# Fitting a minibinder to a bacterial hemagglutinin

A proline sits in a helix at this binding site, offering a nonpolar ring among mostly charged and polar neighbors. It belongs to a hemagglutinin from Gammaproteobacteria, the target of a 66-residue minibinder.

Target sequence, possibly one domain of the protein: MKEFLTQPGFGAQIKNSTQKTSQIYQGQSVYKANNNIGQVIKKGDQLYLDGQHKNHLEVFDNKGKFKAVLNLDGTVNQPKTDAAKGRKL

Starting binder: SFVIRMKKIVKRIAKKLVKKNRKVLLGLNLEERKDLASDYLYHEVGPKNTELFINDFLEFIQEELQ

This is the structural model for those sequences.
Amino acid sequence: MKEFLTQPGFGAQIKNSTQKTSQIYQGQSVYKANNNIGQVIKKGDQLYLDGQHKNHLEVFDNKGKFKAVLNLDGTVNQPKTDAAKGRKL
Amino acid sequence: SFVIRMKKIVKRIAKKLVKKNRKVLLGLNLEERKDLASDYLYHEVGPKNTELFINDFLEFIQEELQ
């Protein structure tokens, strides 16, 4: 997570618009969005950086319902999004 | 029999993935399929078991897609 958040562009947007929570999921800290970020992330949404390859974000709503998998440039990874339907924080 | 039990679990996970995602998987090249499968298995069984059984998992996916 630290390396991603230090990158310009989408990493900087996430850094500036989220706060780290005390929740751990899949060995990763969960962040909460303080405001809308791009087209997918809404205020109150929760996200974490994939712990295996650190190549995508998993986004959930404020109730922990799965929303989408985002690539690190902020675009939707549709294959992983489809396969991840039903995940819950 | 830990290995035998885990292979059965991993096979069930492969069947579930393919059942829900056949069209997606058929549209992916080998590298994309491996990346998707690795991520899926990691979420199901954690890092150690993914490392141990990823090759079995990929083989089960291929069998199920036939």

All structures here were modelled, and all binding effects were computed from those models rather than measured.

Initially, the binder's first helix and the following loop lay against target P79 and A83, while its second helix reached from target K80 to Q52, E58 and R87. A script made each variant from the best design so far, called the template. Mutations always refer to the binder.

## H43N

Binder H43, in helix 2, hydrogen-bonded to target Y48, E58 and R87 and rested against that arginine. The predicted outcome of H43N was a less stable complex. No reliable binding arrangement emerged, but asparagine may have been too small to span those partners.

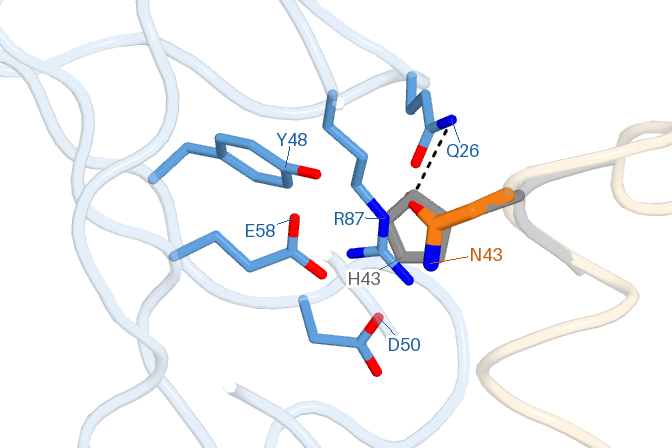
H43N near target Y48, E58 and R87, with the old side chain gray, the new one orange and target residues blue. In every panel, a dashed line is a polar contact in that particular model; the text counts only contacts that most of the models share.

## L28F+L36I+D39N+H43F

Binder L28 touched target P79, and binder L36 touched target K80. Binder D39 bonded to target H56 and R87 but sat near the acidic D50 and E58, while binder H43 held its polar network. With these mutations, the binder ended up binding worse in the prediction. Its placement was uncertain, and no single change could be blamed.

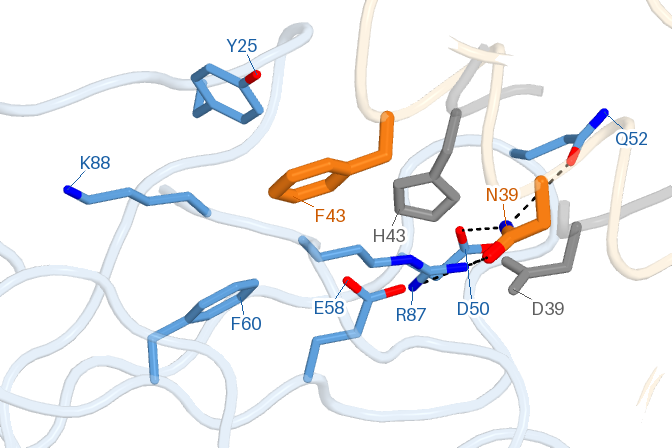
H43F and D39N near target Y25, D50, E58 and R87.

## L36G

Binder L36, in helix 2, leaned on target K80. The model suggested that L36G might render the binder less potent than the template. It gave no dependable pose, though glycine probably both removed packing and loosened the helix.

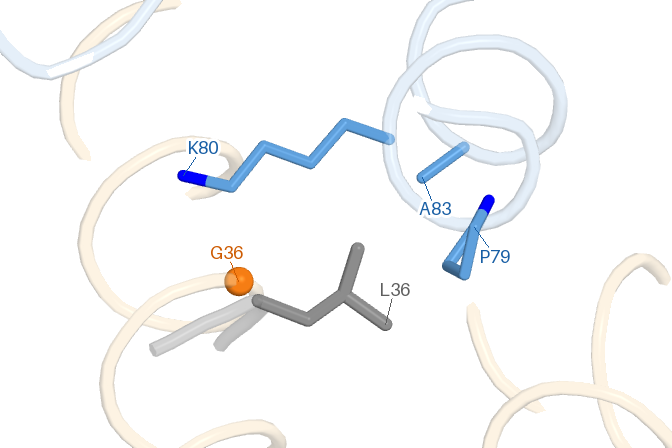
L36G beside target P79, K80 and A83.

## V24R

Binder V24, in helix 1, rested on target P79. Following V24R, the binder was expected to bind less tightly. The new contacts could not be established, but a long, charged arginine plausibly fitted poorly against the proline ring.

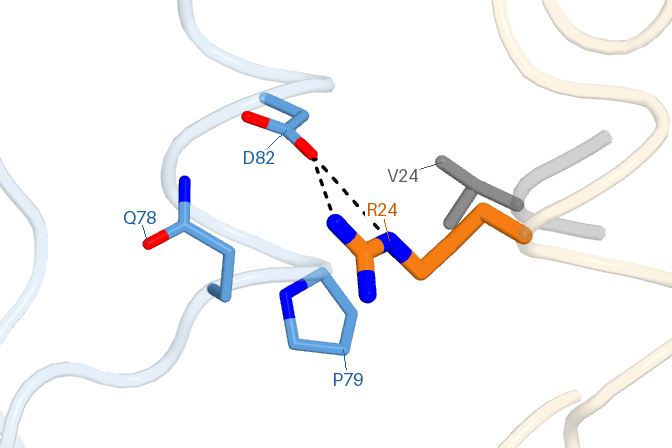
V24R beside target Q78, P79 and D82.

## L36W

Here tryptophan replaced the binder leucine lying against target K80. Introduced into the template, L36W produced a predicted loss in binding. The model could not place the binder with confidence. Since glycine also fared worse, this spot may need a medium-sized side chain.

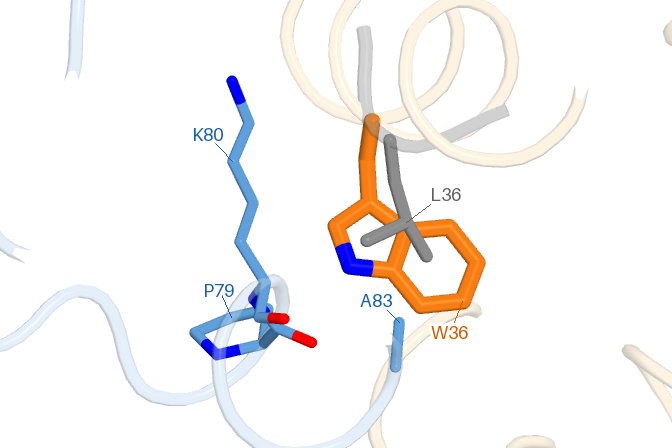
L36W beside target P79, K80 and A83.

## N21L

Binder N21, in helix 1, touched target A83. The computed outcome of N21L was a more stable complex, and this variant became the template.

Leucine met both D82 and A83 on the target, and probably suited alanine's methyl group better than a polar amide had. Binder K20 also gained a hydrogen bond to the backbone of target A83. Meanwhile, binder D39 lost its salt bridge to target R87, and binder L28 left target P79.

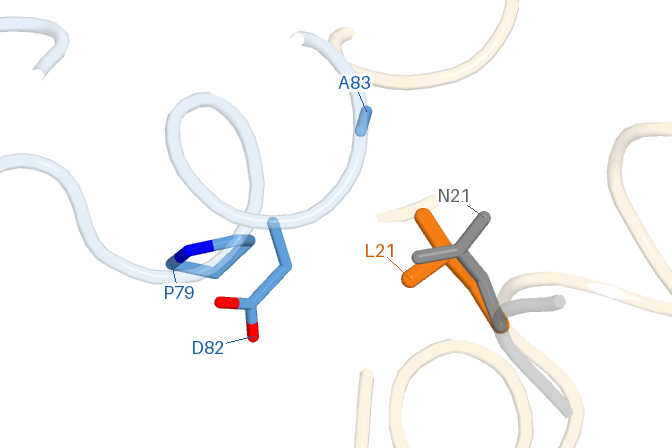
N21L beside target P79, D82 and A83.

## I9E+V24T+D39S+V45L

Binder I9 and V45 had no lasting target contacts, and V24 touched target P79. Binder D39 contacted target H56 and K80, still close to D50 and E58. With this set, the binder ended up binding better in the model, and all four mutations were kept.

Binder T24 stayed on target P79, while S39 only grazed the target. Binder H43 traded its hydrogen bonds with target Y48 and E58 for ones with Y25 and Q26, and binder Y42 reached target G51. Relief of charge repulsion at position 39 was a plausible contributor, though this variant did not isolate it.

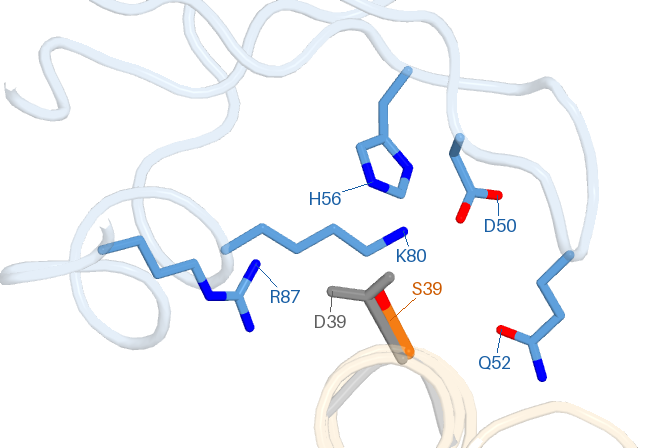
D39S near target D50, Q52, H56 and K80.

## K20A+Y42W

Binder K20 hydrogen-bonded to the target backbone at A83 and K85, and binder Y42 covered target G51 and Q52. The prediction was that K20A+Y42W might render the binder far less potent.

Alanine lost the backbone bonds, tryptophan kept only target Q52, and binder H43 reverted to its earlier partners. Either the missing lysine or the bulkier ring could have been responsible.

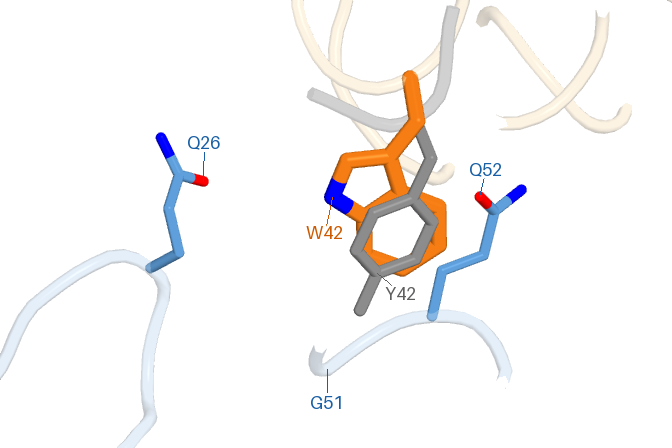
Y42W beside target Q26, G51 and Q52.

## S39L+H43I

Binder S39 brushed target Q52, H56 and K80, while binder H43 engaged target Y25, Q26 and R87. Following S39L+H43I, the binder was predicted to bind much less tightly.

The leucine met target K80 and the isoleucine met A84 and R87, but the histidine's hydrogen bonds vanished, as did those of binder K20. Nonpolar contact apparently could not replace them.

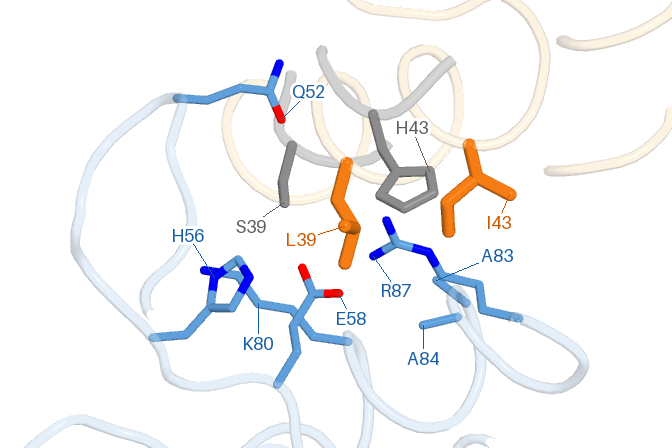
H43I and S39L near target H56, K80, A84 and R87.

## L58F

Binder L58, in helix 3, made no sustained contact with the target. Introduced into the template, L58F produced a computed gain in binding and was carried forward. Phenylalanine made none either, so the contacts did not explain the gain. Better packing within the binder was one possibility.

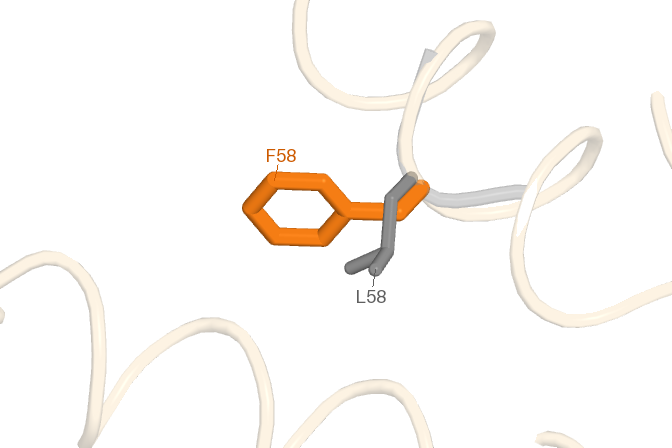
L58F, with no target residue close enough to draw.

## E63K

Binder E63 also lay off the interface in helix 3. The predicted outcome of E63K was an essentially unchanged complex, so the template stood. The lysine found no partner, which probably made the charge reversal unimportant.

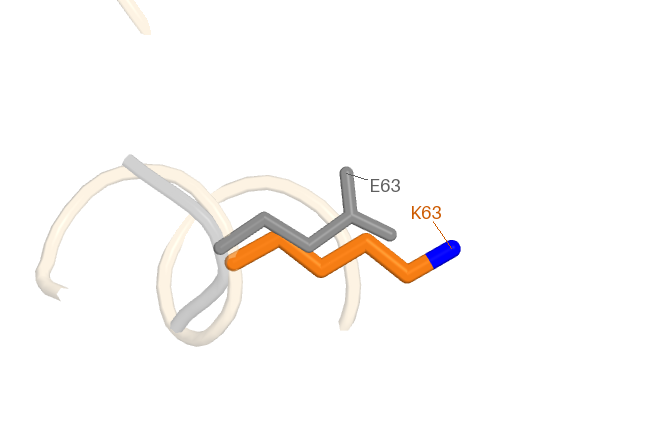
E63K, with no target residue in range.

## F60D+Q62E

Neither F60 nor Q62, in the binder's third helix, engaged the target. With F60D+Q62E, modelled binding ended up about as good as before, and the pair was not kept. Both new acids stayed clear of the interface.

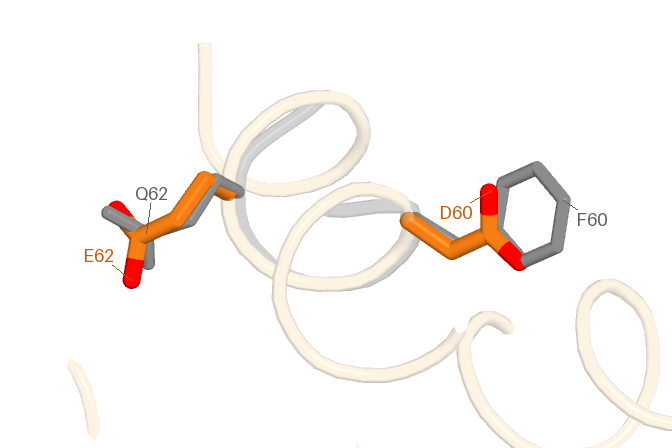
F60D and Q62E, with no target residue nearby.

## L21M+L28K

Binder L21 touched target D82 and A83, and binder L28 was back on target P79. The calculation suggested that L21M+L28K might leave the binder less potent.

Methionine kept leucine's partners, and both new side chains touched target P79, but binder T24 lost its hold there. The longer chains may have crowded it out.

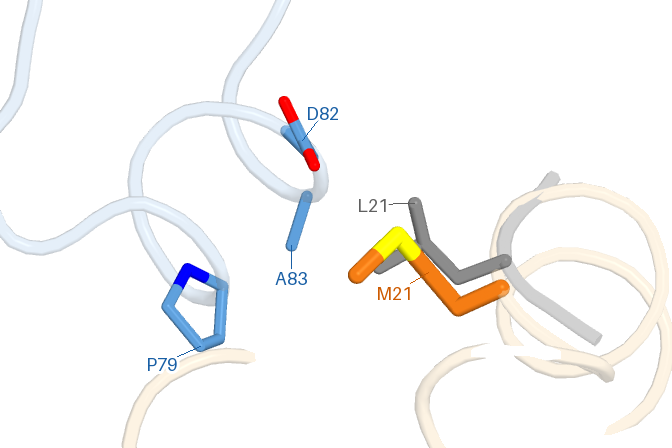
L21M beside target P79, D82 and A83.

## N29S+Q62E

Binder N29, in a loop, and Q62, in helix 3, had no regular target partners. Following N29S+Q62E, the binder was expected to bind about as tightly as the template, which stayed in place. Neither replacement picked up a contact.

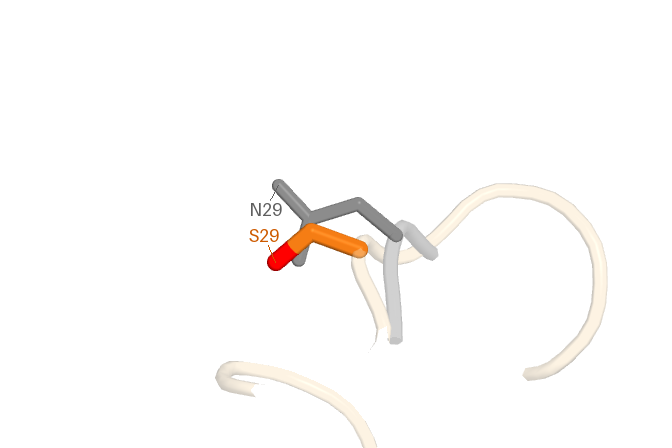
N29S, with no target residue close enough to show.

## E59N

Binder E59 was another helix 3 residue outside the interface. Introduced into the template, E59N produced no clear change in predicted binding and was not retained. Asparagine also stayed unengaged, suggesting that this charge mattered little.

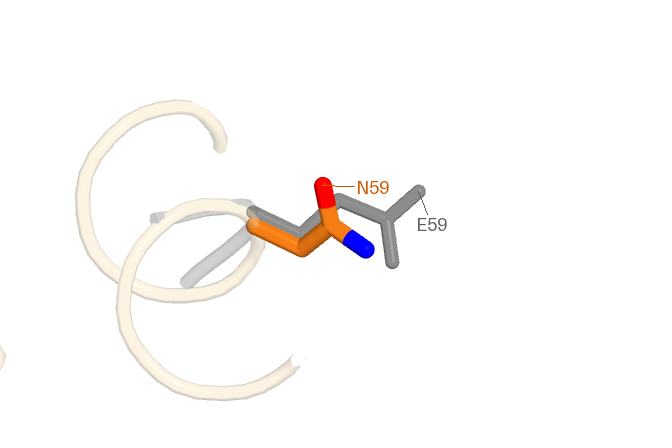
E59N, with no target residue within drawing distance.

## L17F+L30K

Binder L17, in helix 1, just grazed target A83, while binder L30, in helix 2, had no persistent contact. The modelled outcome of L17F+L30K was a more stable complex, making this the new template.

Neither new residue held on to the target, but binder T24 gained a hydrogen bond to target D82. One or both mutations may have adjusted how the helices sat.

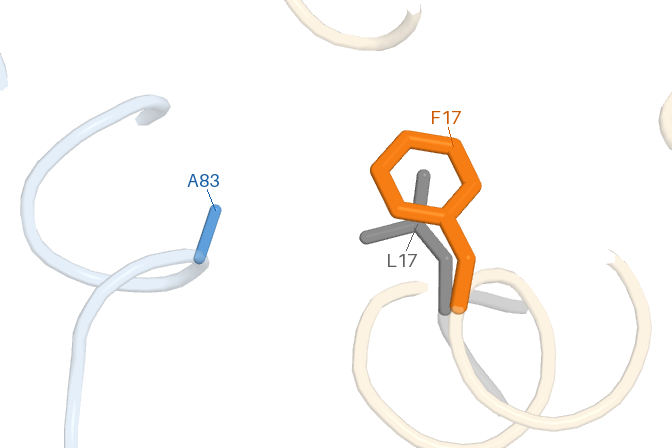
L17F near target A83.

## S39D

Binder S39 lightly touched target Q52 and K80, and this mutation restored the original aspartate. With S39D, the binder ended up binding worse in the model.

Aspartate hydrogen-bonded to target H56 and leaned on K80, but again approached target D50 and E58. Repulsion seemed to outweigh the added bond, supporting a role for serine in the earlier four-mutation gain.

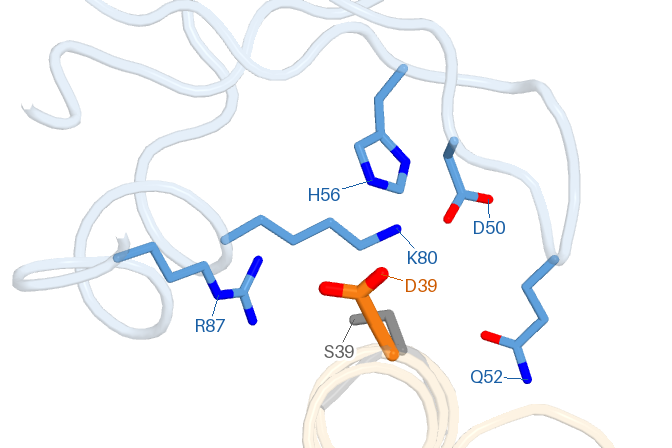
S39D near target D50, Q52, H56 and K80.

## L28N

Binder L28 reached from its loop to target P79. The prediction was that L28N might make the binder less potent than the template.

Asparagine lost that contact, and the bond between binder T24 and target D82 went too. Leucine's hold on the proline probably steadied this end of the interface.

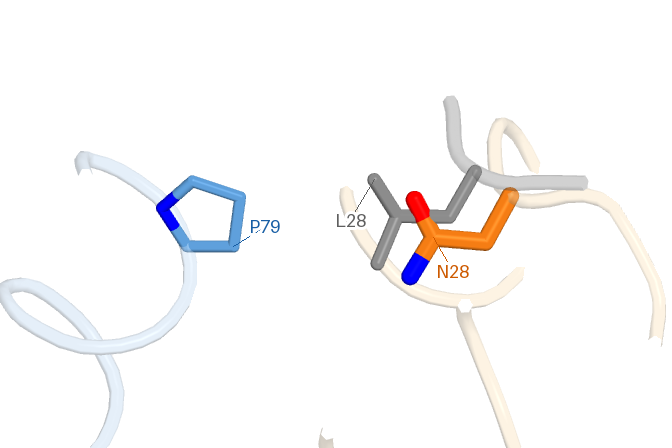
L28N beside target P79.

## L21V+L36V+Y42A+H43F

Binder L21 touched target D82 and A83, and binder L36 touched target P79 and K80. Binder Y42 covered target G51 and Q52, while binder H43 engaged target Y25, Q26 and R87. Following these four mutations, the binder was predicted to bind far less tightly.

Binder V21 kept its partners, but V36 lost target K80, A42 lost target G51, and S38 lost its bond to target Q52. The phenylalanine packed broadly, against target Y25, Y48, E58, F60 and R87, and made hydrogen bonds through its backbone. That may not have offset trimming three side chains, though the effects could not be separated.

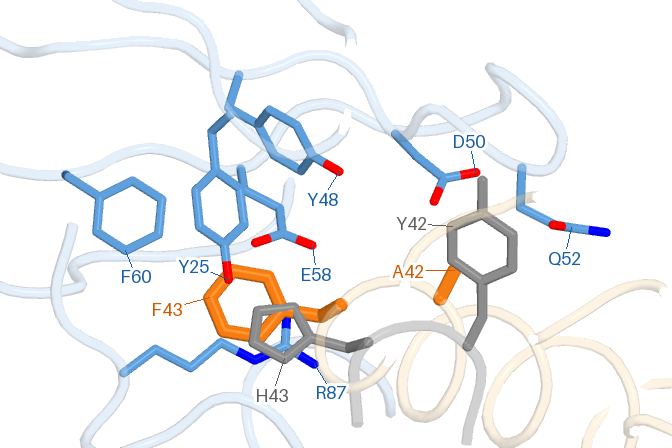
H43F and Y42A near target Y25, Y48, Q52, F60 and R87.

## The resulting design

The best design came from the L17F+L30K variant and carried I9E+L17F+N21L+V24T+L30K+D39S+V45L+L58F. It was predicted to bind far better than the start, with a confidently modelled interface.

Final sequence: SFVIRMKKEVKRIAKKFVKKLRKTLLGLNKEERKDLASSYLYHELGPKNTELFINDFFEFIQEELQ

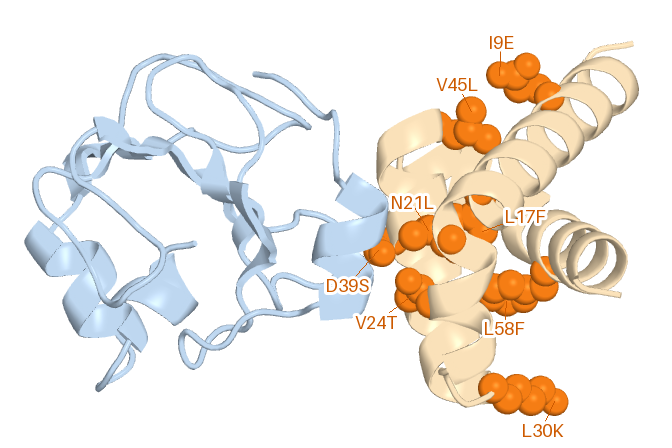
The final complex, with the target pale blue, the binder pale orange and side chains that differ from the start as orange spheres.

## What this target wants

Along the target helix bearing P79 and A83, the predictions favored medium-sized nonpolar side chains, with leucines at binder positions 21, 28 and 36. Polar contacts surrounded them: binder K20 to the target backbone, binder T24 to target D82, and a salt bridge from binder D35 to target K80.

Across the rest of the site, they favored a small, neutral serine at binder position 39, tyrosine at 42 against target G51 and Q52, and histidine at 43, which can both pack and hydrogen-bond. Binder S38 added a bond to target Q52. Away from the interface, phenylalanine at binder position 58 helped, while charge changes in helix 3 made little difference.

The predictions argued against an acid at binder position 39, arginine at 24, asparagine at 28, and glycine or tryptophan at 36. Every variant that replaced binder H43 also fared worse, although only asparagine was tested alone.